Mutations in a minibinder directed at ribosomal protein uS15

The target was the small ribosomal subunit protein uS15 from Bacteria candidate phyla, a member of a family that binds ribosomal RNA. Its site was a largely helical surface on which exposed hydrophobic side chains lay between positively charged ones.

Target sequence: MLSKRKKDNLIKKYAQKKGDTGSPEVQAAILTAEIDELAKHLKNHRKDFSSRNGLLAKVVKRRKLLAYLANEDMERYNKITDDLKIKKMAFDGPKTSLKSDSQLDSGVDEDDMDDEDSMEEDK

Starting sequence of the 89-residue minibinder: NKEEAEEFAEKFEDKYERFFDKILDILLSNKLSDKEEEELAELNYELFQLVEKVMDINFDDYGYDDEAELLDAFEEFEKIIEKIEEILQ

Modelled complex:
Amino acid sequence: MLSKRKKDNLIKKYAQKKGDTGSPEVQAAILTAEIDELAKHLKNHRKDFSSRNGLLAKVVKRRKLLAYLANEDMERYNKITDDLKIKKMAFDGPKTSLKSDSQLDSGVDEDDMDDEDSMEEDK
Amino acid sequence: NKEEAEEFAEKFEDKYERFFDKILDILLSNKLSDKEEEELAELNYELFQLVEKVMDINFDDYGYDDEAELLDAFEEFEKIIEKIEEILQ
Repeated sequence: MLSKRKKDNLIKKYAQKKGDTGSPEVQAAILTAEIDELAKHLKNHRKDFSSRNGLLAKVVKRRKLLAYLANEDMERYNKITDDLKIKKMAFDGPKTSLKSDSQLDSGVDEDDMDDEDSMEEDK
Repeated sequence: NKEEAEEFAEKFEDKYERFFDKILDILLSNKLSDKEEEELAELNYELFQLVEKVMDINFDDYGYDDEAELLDAFEEFEKIIEKIEEILQ
């Protein structure tokens, strides 16, 4: 899908060290460029459903790579998502610590309001 | 008849195109859990397979077996759409 030159430029730009062709950042950058090319293709080929399925698979693959990266190194995750202009994953709730128990969450009073869909309609 | 079946198949494909756009927008928003995302991706692949079956129908040689396949595909498509809509709300 991508030219060798474009792929090599993305590898060079996002490599975490020299010779890096497989880091999450490099893979995400390549997938993002491929997603963009497929999206452009599909604007003129709307019933190419095989390519549509391929596009969605690449979006899912990229998200899984970024989720892995966020678990390994949140700073690298934040940098690459900012660079690629990808919406960050929802790390909902108080991000006090994953190792905190529910008491630190203070969640009893806030949990009453979390995803109970109805409240916004009231006023 | 053949003309009604072709029109129905085109509406089937058009409906998939619109739902794909909604699926893609939701995935790009990153608002789903990992489990919901995986389920949505699987459901989309199922929709795609149904649409491929419909695209393979030869309407120049349309018969009773083709009509049954089209109706079966549409019924399953609607069930999958309902599951997707539950995820997307």

At one end of the site, target F49 sat beside R46, K47 and R52. Target N53, L55, L56 and V59 formed the middle, and R63 and the loop around K87 formed the other end. The binder covered this surface with its first two helices and the loop joining them. At each step, a script introduced mutations into the baseline, the best design up to that point, and the variant was compared with that baseline. All structures and effects on binding described here were predicted by computation, and none was measured.

1. N30A shortened a binder loop residue that hydrogen-bonded to target R63 and the backbone of K87 and rested against M89. The variant came out behind in the prediction and was dropped. It could not be placed reliably on the target, so its contacts were uncertain. Alanine has no side-chain donor or acceptor, and the loop had probably lost a polar anchor.

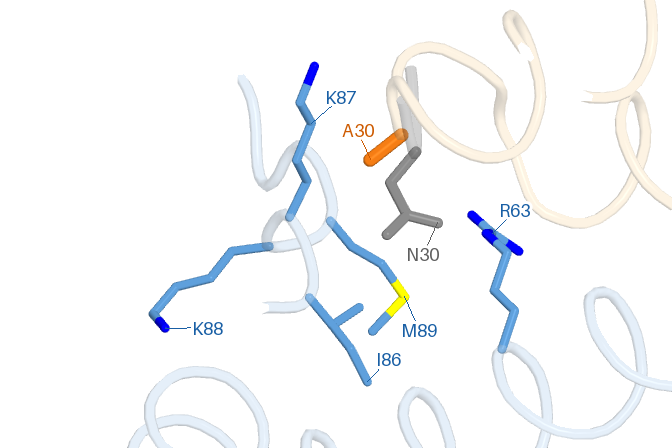
N30A laid onto the earlier design's pose near target R63, K87 and M89, with the old side chain in gray, the new one in orange and target residues in blue. Each close-up shows one of several predicted models, with close polar atoms joined by dashes; a bond that most other predictions lack is treated as absent in the text.

2. F48Y added a hydroxyl to a ring in the binder's second helix that lay against target F49, S50 and N53. The result was a predicted gain, and Y48 entered the baseline. Tyrosine kept the same neighbours, while elsewhere binder D21 lost its salt bridge to target R46. A more polar ring may have suited the nearby serine and asparagine, but no new hydrogen bond appeared to explain the gain.

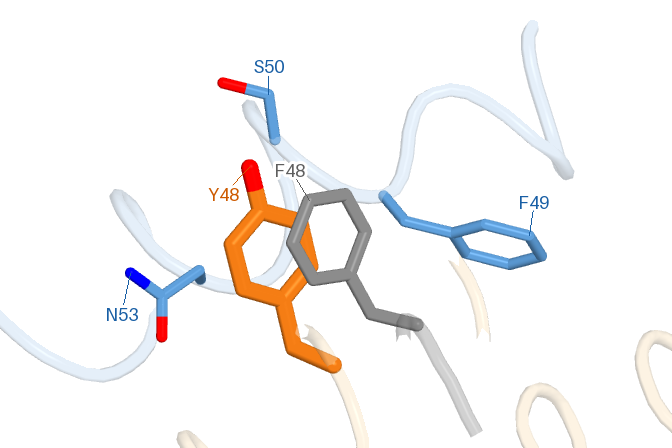
F48Y beside target F49, S50 and N53.

3. E17K reversed the charge of a residue in the binder's first helix that leaned on target R46 and R52 and formed a salt bridge with R46. A large predicted loss followed, and the baseline was kept. The variant had no dependable modelled position. Repulsion was the likely cause, since the lysine brought a positive charge toward target R46, K47 and R52.

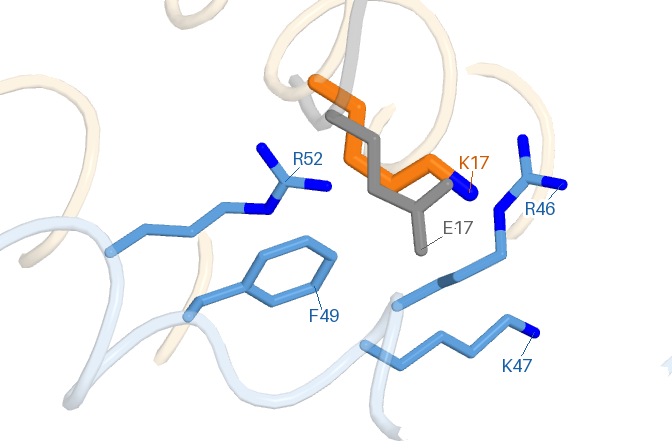
E17K with target R46, K47, F49 and R52.

4. E17I replaced the same binder glutamate, salt-bridged to target R46 and touching R52, with a branched hydrocarbon. This design came out far ahead in the prediction and became the baseline. I17 lay against target R46, F49 and R52, and binder E10 took over from D14 in pairing with target K47. Arginine has a nonpolar stem beneath its charged tip, and covering those stems together with the phenyl ring was probably worth more than a salt bridge competing with water.

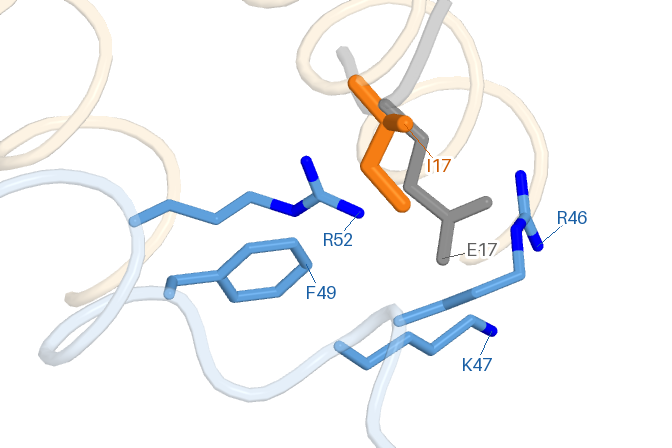
E17I with target R46, K47, F49 and R52.

5. S33G and E37K were made together. Binder S33, in the loop, had no lasting contact with the target, whereas E37, in the second helix, lay along target R63 and formed a salt bridge with it. The pair produced a large predicted loss and was discarded. K37 placed a positive charge near R63, and binder N30 exchanged its hydrogen bonds to target R63 and K87 for one to the backbone of K88. Repulsion was a plausible cause, although a loop loosened by glycine could have contributed.

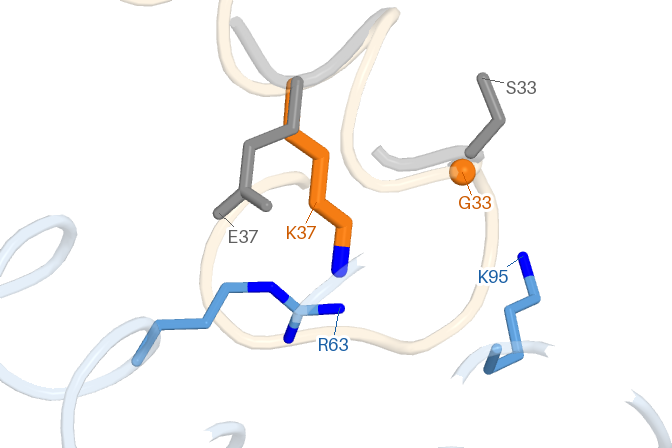
S33G and E37K near target R63 and K95, with the old binder laid onto the new pose.

6. I17L and E37R altered both ends of the interface, where binder I17 touched target R46, F49 and R52 and binder E37 paired with target R63. In the prediction the variant fell far behind, leaving the baseline unchanged. L17 kept the isoleucine's partners and also reached target K47. R37 sat close to the like charge of R63, and binder N30 moved its backbone hydrogen bonding from target K87 to K88 and A90. The resemblance to step 5 pointed to the charge reversal, though the effect of leucine was not isolated.

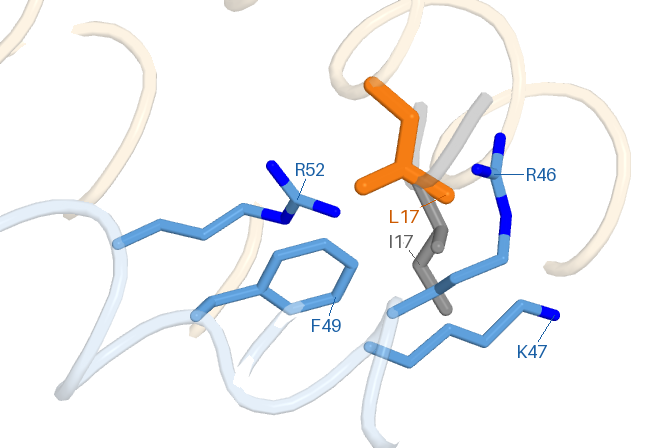
I17L among target R46, K47, F49 and R52.

7. I17Q made the binder residue facing target R46, F49 and R52 polar, and F20W enlarged a first-helix ring that rested on target R52, L55 and L56. Together they gave a predicted loss, and neither was retained. Q17 lost contact with R46 but hydrogen-bonded to R52. W20 reached target L42 and bonded to the backbone of R52, while binder L24 met target L55. The added contacts may not have repaid the cost of burying an amide or accommodating a larger ring.

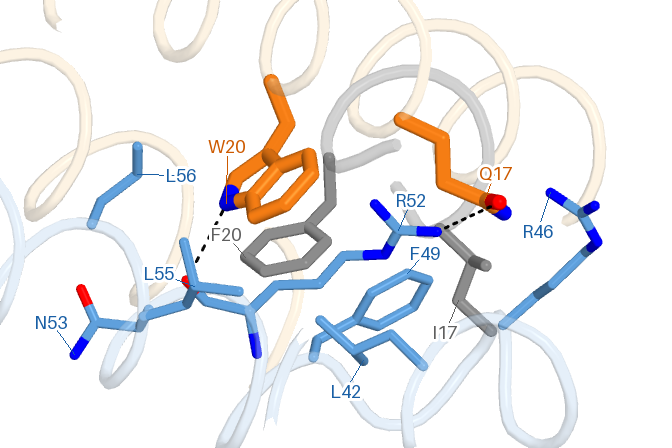
I17Q and F20W with target L42, R46, F49, R52, L55 and L56.

8. E76K reversed a charge in the binder's third helix, at a position with no persistent target contact. The prediction was essentially unchanged, and E76 stayed. The lysine also found no partner, which suggested that this charge was too far from the site to matter.

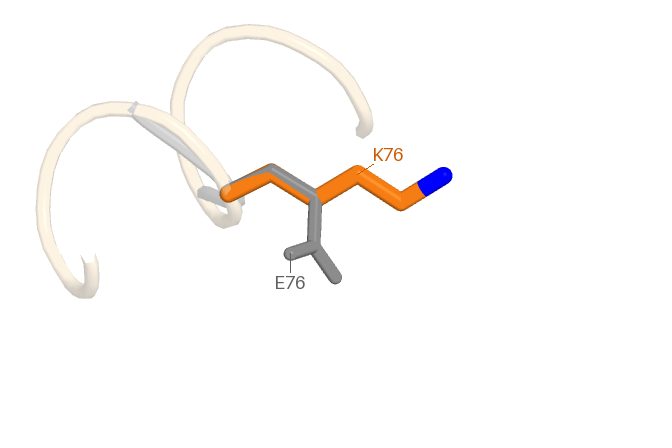
E76K with the old binder laid onto the new pose and no target residue near enough to draw.

9. E52Q neutralised a residue of the binder's second helix that only grazed target S50. The variant came out about level in the prediction and was not adopted. Q52 brushed target F49 instead, and such marginal contact probably contributed little with either side chain.

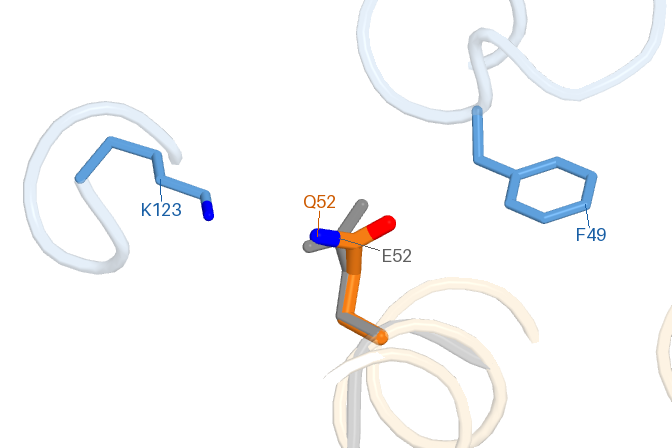
E52Q near target F49 and K123, with the old binder laid onto the new pose.

10. E13R was combined with I17L in the binder's first helix. E13 formed a salt bridge with target K47 and touched F49, while I17 met target R46, F49 and R52. The predicted loss was large, and the baseline stood. Both new side chains kept the packing partners of the old ones, but R13 lay close to the positive K47 and the binder shifted on the target. Repulsion offered a likely explanation. Leucine had been present in the large loss at step 6 as well, however, and could not be assumed harmless.

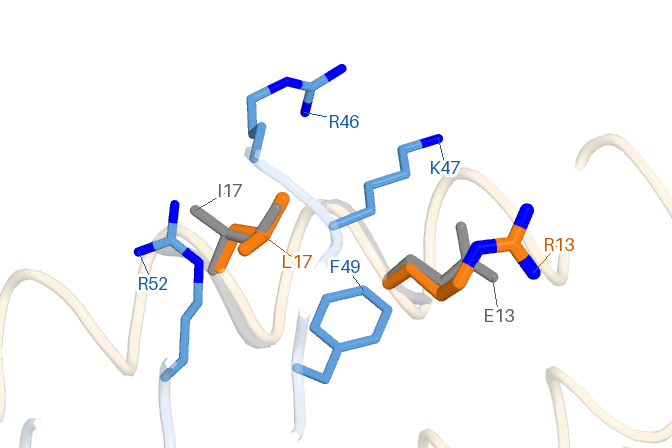
E13R and I17L near target R46, K47, F49 and R52, with the old binder laid onto the new pose.

11. F20D and L28W changed the binder ring lying on target R52, L55 and L56 and the first-helix leucine touching target V59. The design came out far behind in the prediction and was set aside. No trustworthy arrangement of the complex emerged. Aspartate probably left the target leucines poorly covered and placed a charge beside them, although tryptophan might also have crowded V59.

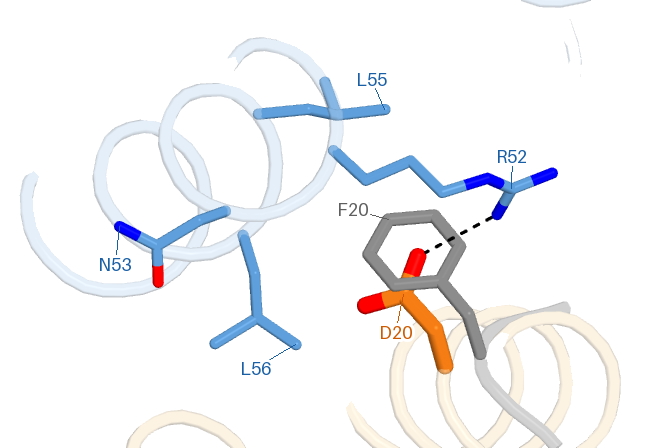
F20D with target R52, N53, L55 and L56.

12. F20Y added a hydroxyl to that same binder ring over target R52, L55 and L56. Neither a gain nor a loss was evident in the prediction, so F20 remained. Y20 hydrogen-bonded to the backbone of R52 and stayed against R52 and L56, but no longer engaged L55. The new bond and the lost packing may have roughly cancelled.

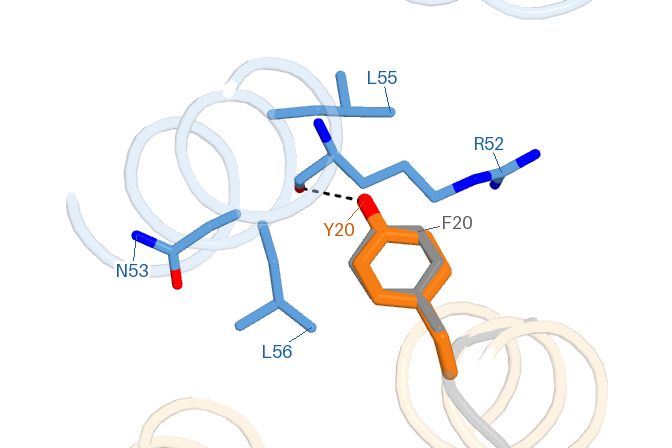
F20Y with target R52, N53, L55 and L56.

13. E13R was next paired with I17V, changing the binder glutamate that met target K47 and F49 and shortening the isoleucine against target R46, F49 and R52. This brought a predicted loss, and both mutations were dropped. R13 still touched F49, but the salt bridge from that position was gone, and binder D14 paired with K47. V17 only skimmed the isoleucine's partners. Either the charge reversal or the looser fit could have been responsible. R13 was not seen close to K47 here, which perhaps explained why the loss was smaller than at step 10.

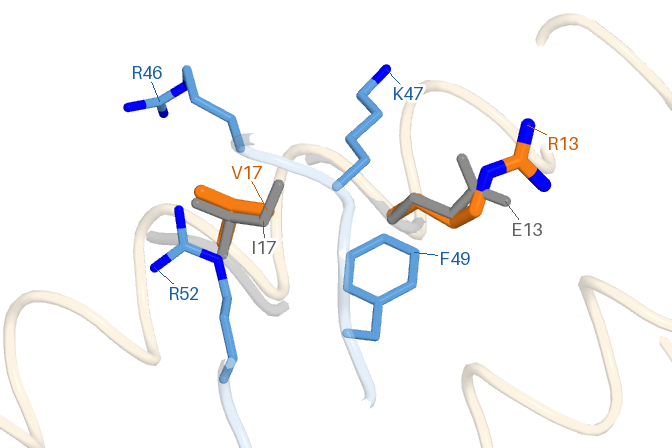
E13R and I17V near target R46, K47, F49 and R52, with the old binder laid onto the new pose.

14. N44H and Y45W enlarged adjacent residues of the binder's second helix, which touched target L56 and N53, respectively. The variant came out ahead in the prediction, and both mutations joined the baseline. H44 lay against N53 as well as L56, whereas W45 made only glancing contact with N53. Histidine's flat, polar ring may have suited the boundary between a leucine and an amide, but neither mutation was tested alone, so the gain belonged to the pair.

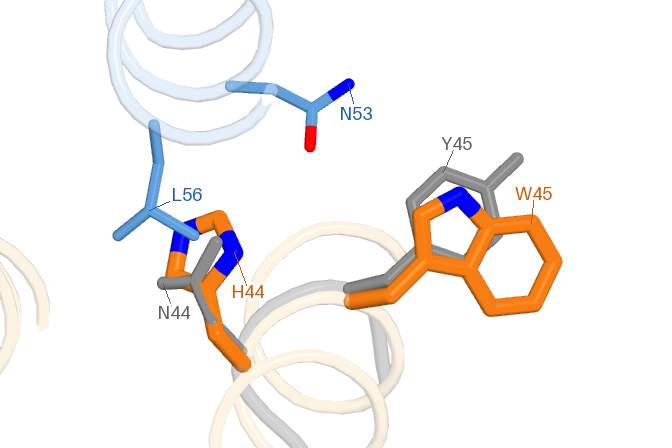
N44H and Y45W beside target N53 and L56.

15. S29G removed a side chain at the end of the binder's first helix that lightly brushed target K87, and V51Q replaced a second-helix valine resting on target F49. A predicted loss resulted, and the baseline was retained. G29 still grazed K87 and Q51 still met F49, so the contacts did not explain the outcome. An amide may have been a poorer partner for the phenyl ring, or glycine may have destabilised the helix end.

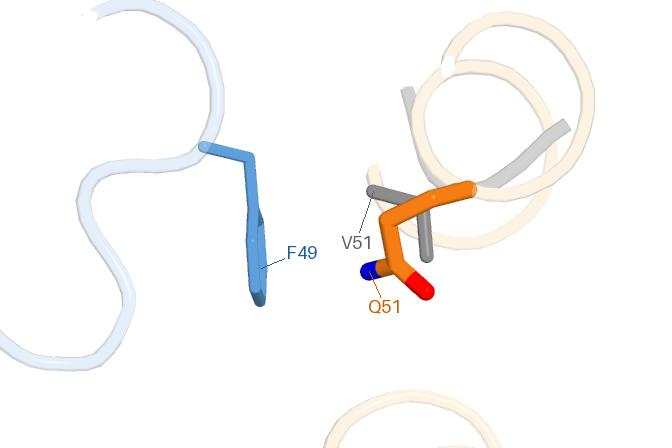
V51Q beside target F49.

16. E42K reversed the charge of a residue in the binder's second helix that had no stable contact with the target. The prediction stayed about the same, and the mutation was not carried forward. K42 likewise engaged nothing consistently, suggesting that even on an interface helix, charge mattered little without a target partner.

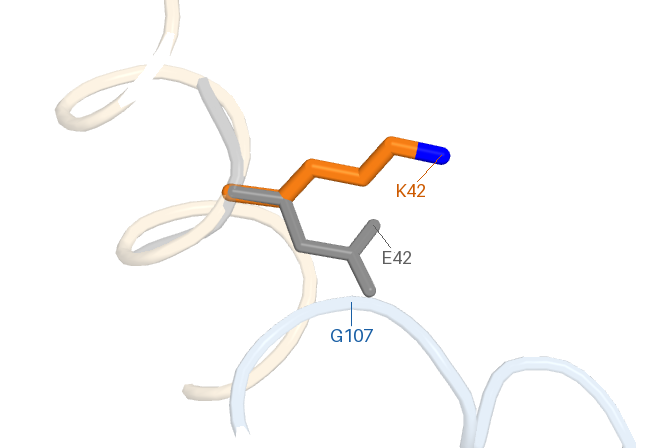
E42K with target G107, the old binder laid onto the new pose.

The best design overall was the baseline established at step 14. It carried E17I, N44H, Y45W and F48Y, came out far ahead of the starting design in the prediction, and had a confidently modelled interface.

Final sequence: NKEEAEEFAEKFEDKYIRFFDKILDILLSNKLSDKEEEELAELHWELYQLVEKVMDINFDDYGYDDEAELLDAFEEFEKIIEKIEEILQ

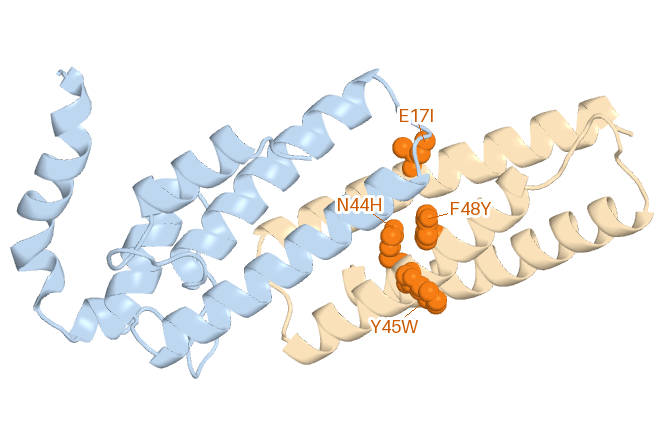
The whole final complex, with the target in pale blue, the binder in pale orange and the side chains changed by E17I, N44H, Y45W and F48Y as orange spheres.

Taken together, the predictions favored a binder with a hydrophobic and aromatic centre flanked by acidic residues. Target F49 was surrounded by binder Y16, I17, Y48, V51 and M55. Isoleucine was preferred to either glutamate or lysine at position 17, despite the neighbouring target arginines, and tyrosine was preferred to phenylalanine at 48. Over target R52 and L56, phenylalanine and tyrosine served about equally at binder position 20, while H44 and W45 were favored as a pair near target N53. Binder I23, L27 and L28 completed the cover of target L56 and V59, although their individual contributions were not tested.

At the edges, the predictions favored keeping binder E13 opposite target K47, binder E37 opposite target R63, and a hydrogen-bonding asparagine at loop position 30. Binder E10, D21 and D34 supplied further modelled salt bridges. The main feature to avoid was positive charge facing the target's basic residues, shown directly at binder position 17 and suggested by paired mutations at 13 and 37. Variants with glutamine at 17 or 51, or aspartate at 20, also came out behind, though each carried a second mutation. Changes of charge at binder positions 42, 52 and 76, which had little or no target contact, made no appreciable predicted difference.